# A nanobody on a thioredoxin family protein: what each mutation does at the interface

The target is a thioredoxin family protein from Acidobacteriaceae, and the sequence shown may be one domain of a longer protein. Proteins of this family typically share a compact fold and often use a pair of cysteines for redox chemistry. The binder is a nanobody, a single antibody domain that reaches its target mainly through three loops, CDR1, CDR2 and CDR3. Nothing here was measured: every structure and every effect described below is a computed prediction.

Target sequence: MKSISTLLLLGLLAGPGISQTTDRGTPSADKILKDAEASARDQNKNVLLTISASWCGPCHLLQNFLADPAIRPIFDRYFVKVTMIHGEHPDDSRHQDTPGAGDLLDSLHDTGTSLPLMIMLNSSGKVIADSIHPVYGRRDVRANIGYPSSPVGMAWFMVMLSRAAPSLTSNEEATIQKWLHQHSGNEQLESSSTQ

Starting nanobody: QVQLVESGGGLVQAGGSLRLSCTASGRTDSIVMMAWFRQAPGKEREFLATVVFIGGGTYYMDSVKGRFTISRDKGKNTVYLQMDSLKPEDTAVYYCTADGLYPEEGAYWGQGTQVTVSS

This is the structural model for those sequences.
Amino acid sequence: MKSISTLLLLGLLAGPGISQTTDRGTPSADKILKDAEASARDQNKNVLLTISASWCGPCHLLQNFLADPAIRPIFDRYFVKVTMIHGEHPDDSRHQDTPGAGDLLDSLHDTGTSLPLMIMLNSSGKVIADSIHPVYGRRDVRANIGYPSSPVGMAWFMVMLSRAAPSLTSNEEATIQKWLHQHSGNEQLESSSTQ
Amino acid sequence: QVQLVESGGGLVQAGGSLRLSCTASGRTDSIVMMAWFRQAPGKEREFLATVVFIGGGTYYMDSVKGRFTISRDKGKNTVYLQMDSLKPEDTAVYYCTADGLYPEEGAYWGQGTQVTVSS
């Protein structure tokens, strides 16, 4: 009895790969991103990586935006979309971080930010835009626009699209801007397409 | 490699108008957005208005909407801030900013122009 338990523990400790007895565990951040980059390369698209958590209200708003029937086809035309989870409470057994997400964010120099975080990469894994607005210091709480609901946030989001989806049409831009304006609660925002 | 120069600031009575200009020079073909910020004494810098070059979208803070208008002259690499119905509370240094296509450039800032609104 004691020897069998000891052997099983030693077997589990003998290699990190043996811990995969958990039935095809959660894919790592590196695997998720590599697969997305390969898919983006095959489709001549870029990657839209979103960092999210189950407790994050604005993350759900961003998901609603990207899933909306008027919006989803536009983003699918230009992006392979992936989500990684980072920042779940350690004692929440039902919500777990994507393995390696923190290390990936460190390697992309996008650490210490609020959620949601959006990162746009080309198919080779180079960051070409993110939701960190450069007019703020990186430690400024305003630097990450998150879900683009403020005037400065919506404007920065369109700059991100200018970098990562340069073939976006004027009609697609207007559709995105109108949707974000209607769901920000701010009727005072205007786009030049209405003027 | 972009330089921004603001002009048009000055002293004006309450209820008056001013038009600020910001002209970009250098590698301007990479600019995708220009914006106006202001900073009053003892306050944090605040965003006012922006124009996104692709699509031409304009965005305003509630505190200035209806009184301030941002516009762009494509041929002159210039953006304007038309400020009407000025109030003493609009007294501040006004800054122009620009953002470009390449993330490694960061944001460009002008040196600012003083606007003073007296009663």

Residues are numbered sequentially along each chain as shown.

## The site and the starting interface

The nanobody sits on a helical face of the target, centred on the stretch from Pro151 to Arg163. Pro151, Val152, Met154, Ala155, Trp156, Met158 and Val159 give it a largely nonpolar character. Around this lie a strand near Ile128, a loop with Pro134 and Val135, and polar or charged residues such as Arg142, Arg163 and Gln177.

In the starting model, the binder's Val32 and Met33 in CDR1 and Thr50, Val52, Ile54 and Tyr59 in CDR2 cover the helix. Tyr59 also hydrogen-bonds to the target's Gln177. In CDR3, Asp99 lies against Trp156, the backbones of Gly100 and Leu101 hydrogen-bond to Arg163, and Pro103 touches Ile128 and Arg163. From the framework, Glu44 forms a salt bridge with Arg142, while Phe37 and Trp109 meet Val135.

Each mutant below is compared with the reference, meaning the best design up to that point.

## Glycine 56 to aspartate

With glycine 56 to aspartate, in CDR2, predicted affinity falls. Gly56 has no steady contact with the target in the reference, and the mutant's model is too uncertain to show where Asp56 goes. The contacts therefore leave the drop unexplained. The reference is unchanged.

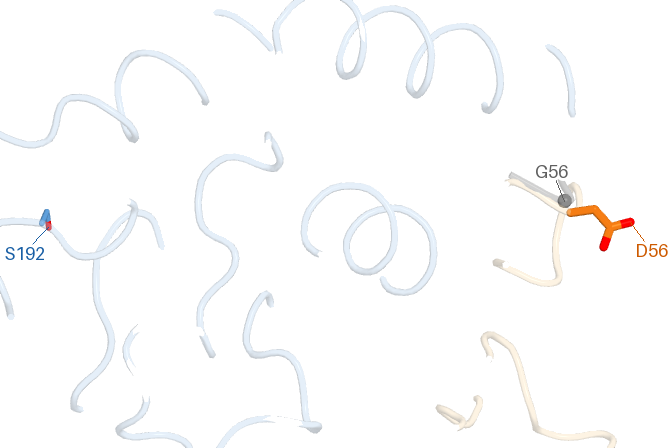
Close-up of glycine 56 to aspartate, with the old side chain in gray, the new one in orange and the target's Ser192 in blue. Each close-up shows one of several predicted models, with close polar atoms joined by dashes; a bond that most other predictions lack is treated as absent in the text.

## Aspartate 99 to glutamate

Changing aspartate 99 to glutamate in CDR3 strengthens the modelled interaction. Both side chains are acidic and both rest against the target's Trp156, but glutamate is one carbon longer. That extra reach may suit the contact, though the nanobody's pose also shifts, so the contact list alone does not settle the cause. This mutant becomes the reference.

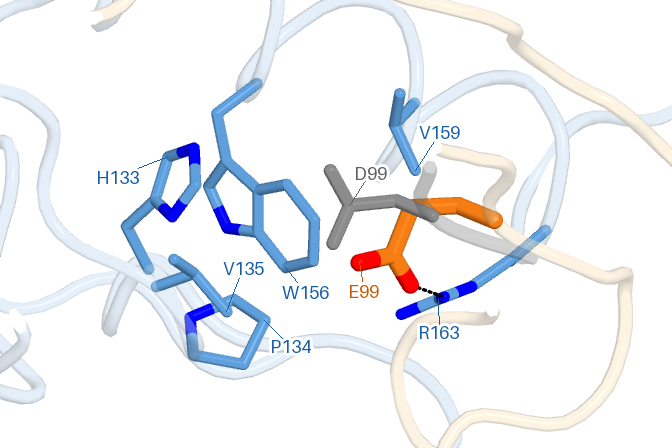
Aspartate 99 to glutamate, shown with the target's His133, Pro134, Val135, Trp156, Val159 and Arg163.

## Isoleucine 54 to glutamine with proline 103 to tryptophan

Together, isoleucine 54 to glutamine in CDR2 and proline 103 to tryptophan in CDR3 make the modelled interface deteriorate. In the reference, Ile54 touches the target's Ser162, and Pro103 touches Ile128 and Arg163. The mutant has no dependable pose, so neither new side chain can be assigned a contact. Both positions change at once, and the loss cannot be divided between them. The reference stays.

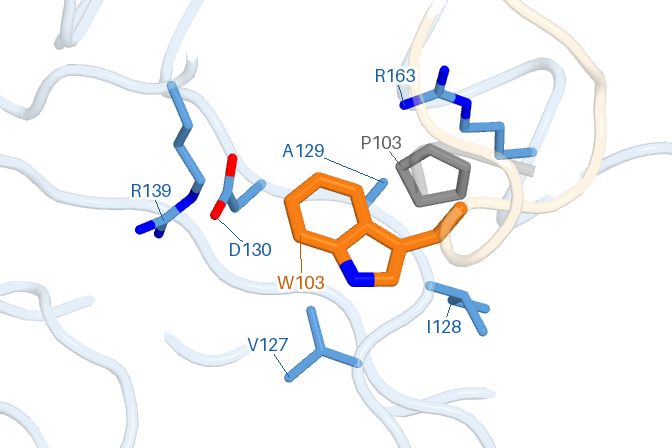
Proline 103 to tryptophan, shown with the target's Val127, Ile128, Ala129, Asp130, Arg139 and Arg163.

## Glycine 57 to proline with leucine 101 to alanine

The double mutant carrying glycine 57 to proline in CDR2 and leucine 101 to alanine in CDR3 suffers a large fall in predicted affinity. Gly57 makes no steady contact with the target, and the side chain of Leu101 only grazes Ser162 and Arg163. With so little contact at either site, a change in loop shape is one possible reason, since proline is far more rigid than glycine. The model is too unsure to test this, and the reference is kept.

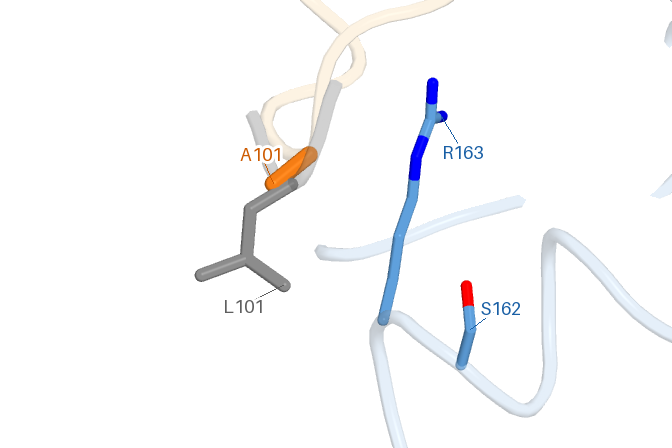
Leucine 101 to alanine, shown with the target's Ser162 and Arg163.

## Glycine 57 to asparagine

Here glycine 57 to asparagine is made alone, and the modelled interaction again becomes much weaker. There is no steady contact to lose, and the mutant's placement is unreliable. Glycine tolerates backbone shapes that other residues resist, so this CDR2 turn may depend on that freedom, an inference that fits both replacements tried here. The reference does not change.

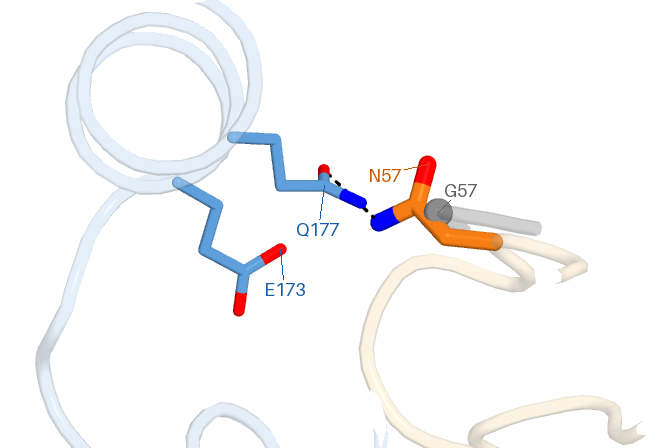
Glycine 57 to asparagine, shown with the target's Glu173 and Gln177.

## Threonine 50 to tyrosine with glutamate 99 to tyrosine

Putting tyrosine at both position 50 in CDR2 and position 99 in CDR3 makes the modelled interface far worse. In the reference, Thr50 lightly touches the target's Ala155, and Glu99 lies against Trp156. Two bulky aromatic rings may be too large for the space beside the helix, but the mutant yields no trustworthy pose to confirm it. Nor can the two mutations be separated. The reference remains as it was.

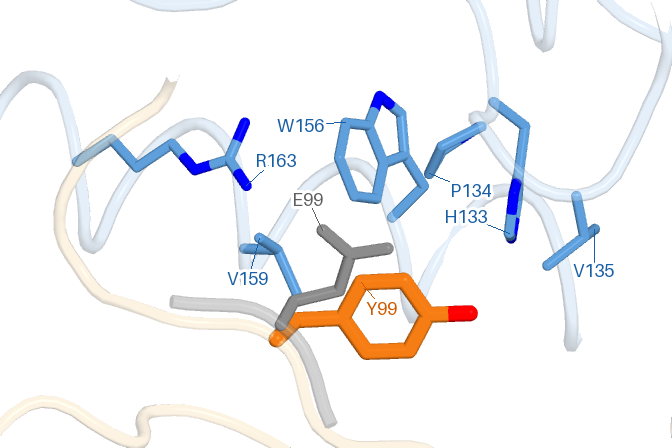
Glutamate 99 to tyrosine, shown with the target's His133, Pro134, Val135, Trp156, Val159 and Arg163.

## Proline 103 to tyrosine

For proline 103 to tyrosine in CDR3, predicted affinity rises by a large margin. Pro103 touches the target's Ile128 and Arg163. Tyr103 instead lies along Val127, Ile128, Ala129 and Asp130, and hydrogen-bonds to Asp130. A likely reason is that tyrosine pairs a broad ring for the nonpolar strand with a hydroxyl for the acidic residue beside it. Ile54 also gains a contact with Glu173. This mutant is the new reference.

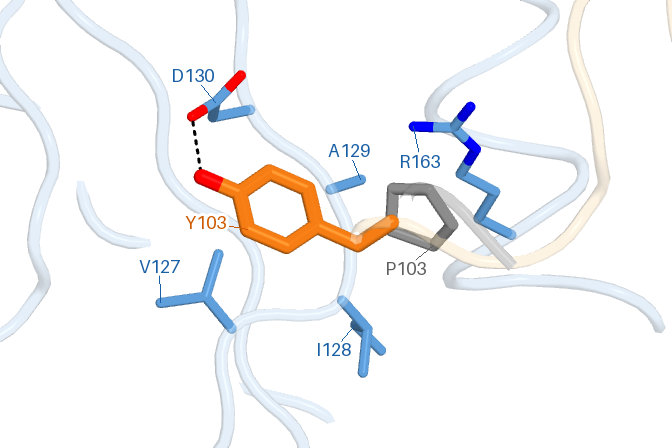
Proline 103 to tyrosine, shown with the target's Val127, Ile128, Ala129, Asp130 and Arg163.

## Methionine 33 to tyrosine

When methionine 33 in CDR1 becomes tyrosine, the modelled interaction weakens. Met33 lies against the target's Trp156 and Val159. Tyr33 keeps Val159 and gains a hydrogen bond to His133, but it loses Trp156, and elsewhere the backbone of Arg45 gives up its hydrogen bond to Arg142. The new polar contact apparently does not repay these losses. The reference carries on unchanged.

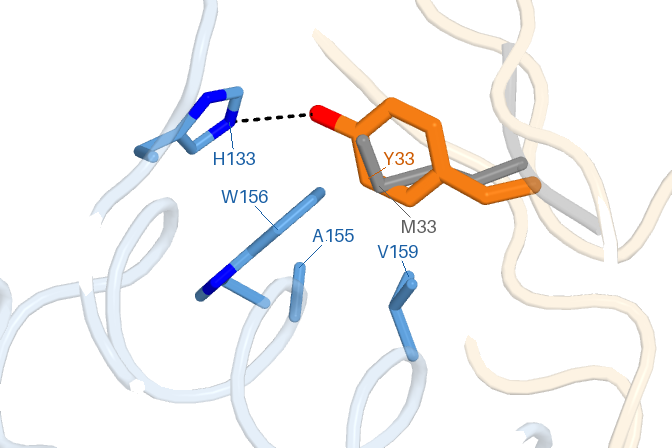
Methionine 33 to tyrosine, shown with the target's His133, Ala155, Trp156 and Val159.

## Isoleucine 54 to valine

Isoleucine 54 to valine, a small trim in CDR2, lowers predicted affinity. Ile54 makes firm contact with the target's Ser162 and Glu173, whereas Val54 only skims the same two residues. The side chain is one carbon shorter, and the thinner contact probably reflects that. The reference is retained.

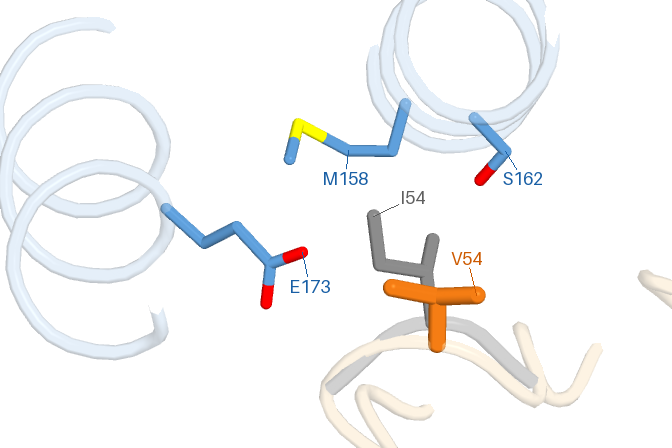
Isoleucine 54 to valine, shown with the target's Met158, Ser162 and Glu173.

## Tyrosine 103 to phenylalanine with glutamate 104 to methionine

With tyrosine 103 to phenylalanine and glutamate 104 to methionine, neighbours in CDR3, the modelled interface deteriorates. Phe103 still covers the target's Val127, Ile128, Ala129 and Asp130 but, lacking a hydroxyl, cannot keep the hydrogen bond to Asp130. Met104 loses the salt bridge that Glu104 forms with Lys126. Ile54 also loses its contact with Glu173. Two polar interactions vanish together, so their separate costs stay unknown. The reference is not replaced.

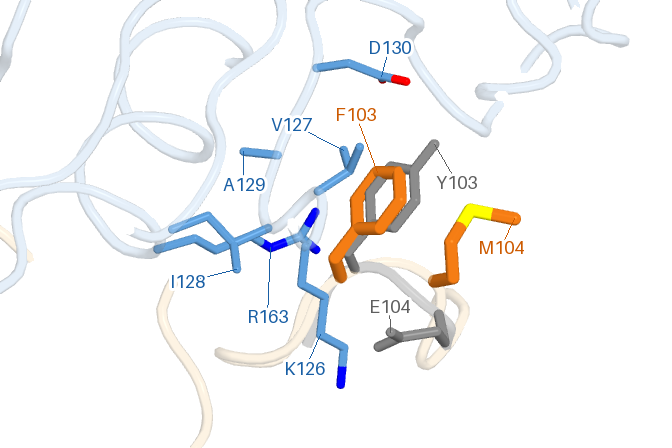
Tyrosine 103 to phenylalanine and glutamate 104 to methionine, shown with the target's Lys126, Val127, Ile128, Ala129, Asp130 and Arg163.

## Valine 52 to glutamate with alanine 107 to asparagine

Valine 52 to glutamate in CDR2, combined with alanine 107 to asparagine in CDR3, leaves the modelled interaction far weaker. In the reference, Val52 touches the target's Ala155 and Ala107 touches Pro134, both nonpolar contacts. Placing a charged and a polar side chain there plausibly costs more than it returns, although the mutant's pose is too uncertain to show it. Neither mutation can be blamed alone, and the reference holds.

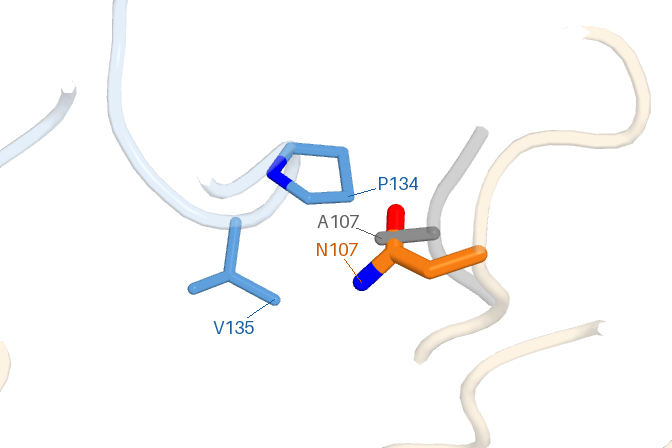
Alanine 107 to asparagine, with the mutant laid onto the pose of the earlier design, shown with the target's Pro134 and Val135.

## Tyrosine 102 to leucine

Predicted affinity falls for tyrosine 102 to leucine, in CDR3. Before and after, residue 102 only brushes the target's Arg163, so its own contacts offer no explanation. The one recorded loss is elsewhere, where Ile54 no longer touches Ser162. The reference is kept.

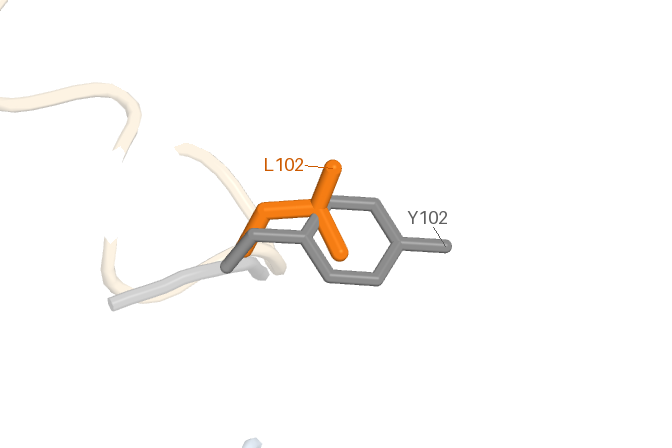
Tyrosine 102 to leucine, with no target residue close enough to be drawn.

## Methionine 33 to alanine with glycine 56 to aspartate

Methionine 33 to alanine in CDR1 and glycine 56 to aspartate in CDR2, made together, improve the modelled interface. Ala33 drops Trp156 and only grazes the target's Val159, while Asp56 has no steady contact. Around them the contacts rearrange: Glu99 gains Val159, Tyr59 gains Gln177, and Ile54 trades Ser162 and Glu173 for Leu168, while the backbone hydrogen bond from Arg45 to Arg142 is lost. The smaller alanine may give its neighbours room to resettle. Aspartate 56 alone lowered predicted affinity in the starting design, but the pair does not show what it contributes here. This mutant becomes the reference.

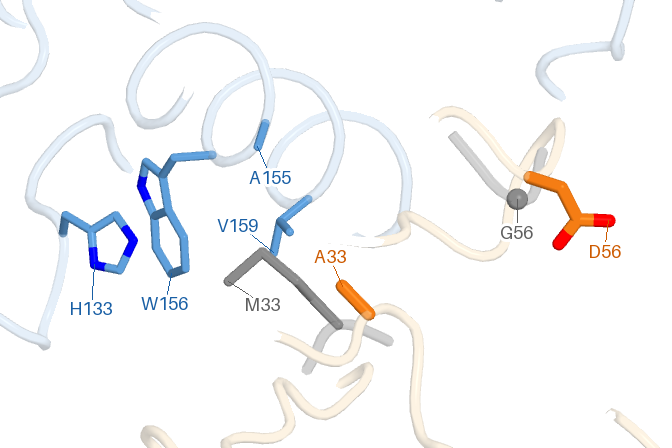
Methionine 33 to alanine and glycine 56 to aspartate, shown with the target's His133, Ala155, Trp156 and Val159.

## Tyrosine 59 to valine

Tyrosine 59 to valine, in CDR2, causes a large drop in predicted affinity. Tyr59 lies against the target's Met154, Ala155 and Gln177, and also hydrogen-bonds to Gln177. Val59 touches only Pro151 and Ala155, and the binder's Met61 loses its contact with Pro151. Valine has neither the aromatic ring nor the hydroxyl, which probably accounts for much of the loss. The reference stands.

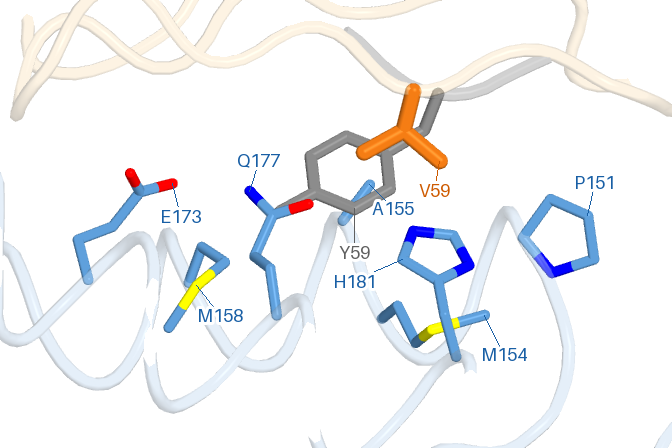
Tyrosine 59 to valine, shown with the target's Pro151, Met154, Ala155, Met158, Glu173, Gln177 and His181.

## Tyrosine 59 to serine with tyrosine 103 to phenylalanine

Tyrosine 59 to serine in CDR2 and tyrosine 103 to phenylalanine in CDR3 together make the modelled interaction much weaker. Ser59 merely grazes the target's Pro151 and Ala155, and the hydrogen bond to Gln177 is gone. Phe103 keeps its contacts with residues 127 to 130 but not its hydrogen bond to Asp130. Serine is probably too small to fill the place of tyrosine, although the share due to Phe103 is not isolated. The reference is unaltered.

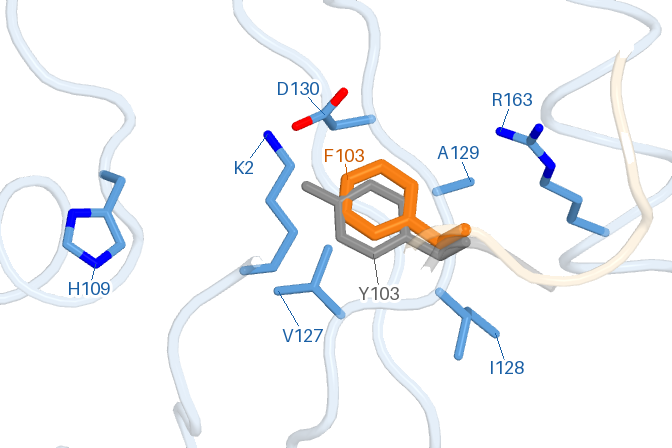
Tyrosine 103 to phenylalanine, shown with the target's Lys2, His109, Val127, Ile128, Ala129, Asp130 and Arg163.

## Tyrosine 59 to arginine with leucine 101 to aspartate

In the mutant with tyrosine 59 to arginine in CDR2 and leucine 101 to aspartate in CDR3, the modelled interface deteriorates severely. Arginine is long and can hydrogen-bond, but it lacks the aromatic ring that Tyr59 lays on the helix. Leu101 has only a glancing side-chain contact with the target's Ser162 and Arg163. No reliable pose emerges, so the fate of either new charge is unknown, and the two effects cannot be split. The reference goes forward as before.

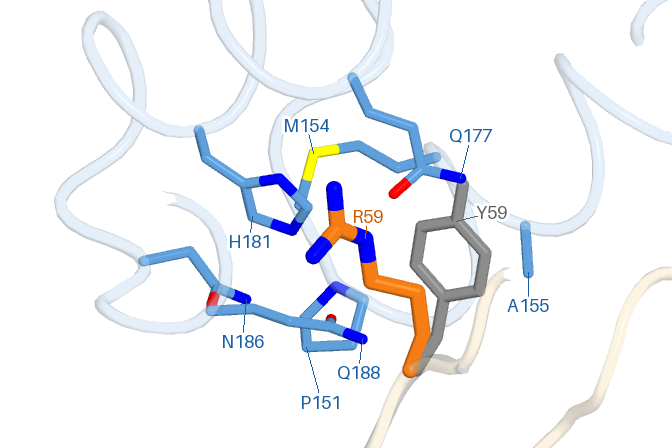
Tyrosine 59 to arginine, with the mutant laid onto the pose of the earlier design, shown with the target's Pro151, Met154, Ala155, Gln177, His181, Asn186 and Gln188.

## Isoleucine 54 to serine with glutamate 104 to aspartate

Isoleucine 54 to serine in CDR2 plus glutamate 104 to aspartate in CDR3 raises predicted affinity. Ile54 touches the target's Leu168, whereas Ser54 hydrogen-bonds to Glu173, a polar match that may help. Asp104, one carbon shorter than glutamate, loses the salt bridge to Lys126. Ala107 gains Pro134, while Tyr59 gives up its packing against Gln177 and Glu99 its contact with Val159. The gain belongs to the pair, and this mutant becomes the reference.

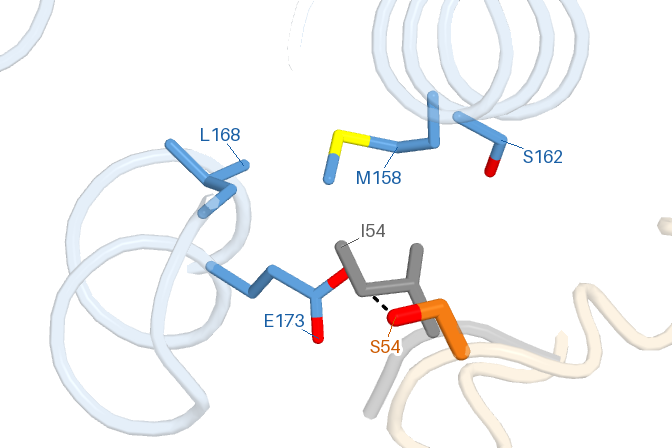
Isoleucine 54 to serine, shown with the target's Met158, Ser162, Leu168 and Glu173.

## Alanine 107 to leucine

Alanine 107 to leucine, in CDR3, weakens the modelled interaction. Both side chains touch the target's Pro134 and Val135, so the contact list does not explain the fall. Leucine is larger, and crowding is possible but not demonstrated. The reference remains in place.

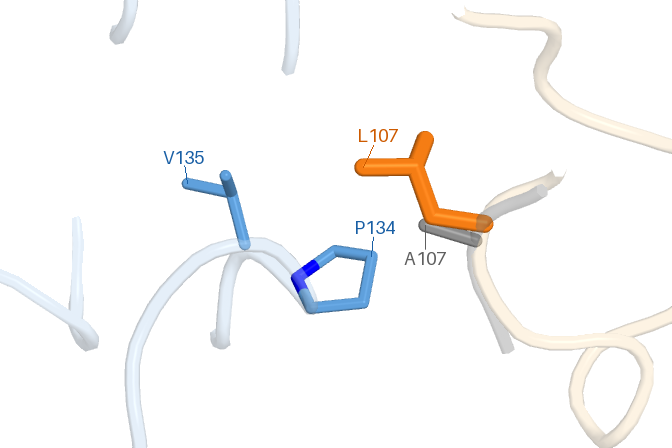
Alanine 107 to leucine, shown with the target's Pro134 and Val135.

## The best design

The best design overall is the mutant that introduced Ser54 and Asp104. It differs from the start by alanine 33, serine 54, aspartate 56, glutamate 99, tyrosine 103 and aspartate 104, and its predicted affinity is far higher than that of the starting nanobody.

Final nanobody: QVQLVESGGGLVQAGGSLRLSCTASGRTDSIVAMAWFRQAPGKEREFLATVVFSGDGTYYMDSVKGRFTISRDKGKNTVYLQMDSLKPEDTAVYYCTAEGLYYDEGAYWGQGTQVTVSS

Its interface is modelled with confidence. Tyr59 touches the target's Pro151, Met154, Ala155 and His181 and hydrogen-bonds to Gln177. Tyr103 covers residues 127 to 130 and hydrogen-bonds to Asp130. Ser54 hydrogen-bonds to Glu173, Glu99 rests on Trp156, and the backbone of Gly100 hydrogen-bonds to Arg163. Glu44 keeps its salt bridge with Arg142, despite lying near the like-charged Asp140.

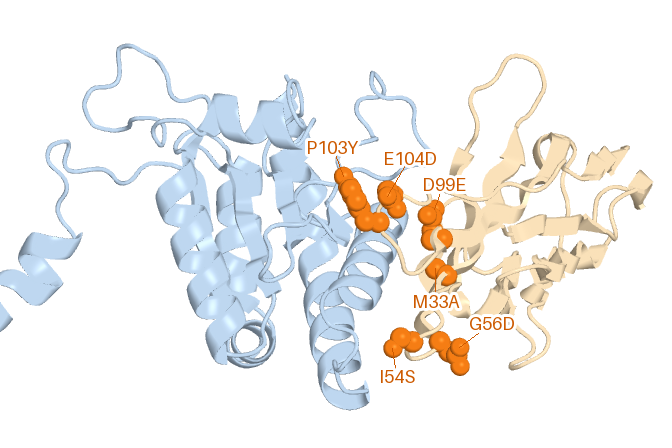
The whole final complex, with the target in pale blue, the binder in pale orange and the side chains that differ from the start as orange spheres.

## What this target wants from a binder

The predictions favor a nanobody anchored by two tyrosines. At position 59, the ring against the helix and the hydrogen bond to the target's Gln177 appear hard to replace: valine alone is far worse, and serine and arginine fare as badly in pairs. At position 103, tyrosine suits the strand from Val127 to Asp130 much better than proline. Its hydroxyl probably matters, but phenylalanine was tried only alongside other mutations.

Position 99 favors an acidic side chain against Trp156, with glutamate ahead of aspartate; tyrosine there failed only in company with another change. At position 54, near Glu173, valine is worse than isoleucine, while small, polar serine appears in a better pair. Glutamine, also polar, was in a worse pair, so polarity alone is no guarantee. At position 33, tyrosine is worse than methionine, and alanine is acceptable at least alongside aspartate 56.

Glycine 57 is best left alone, even though it touches nothing steadily. Small, nonpolar alanine suits position 107 beside Pro134 and Val135, since leucine weakens the prediction. Valine 52 and threonine 50 also look worth keeping against Ala155, though their replacements were tested only in pairs. The salt bridge from position 104 to Lys126 seems dispensable in the final setting, because the best design lacks it. The broader caution is to avoid trading a well-fitted aromatic contact for a smaller or charged side chain, and to avoid adding bulk merely because a position lies near the target.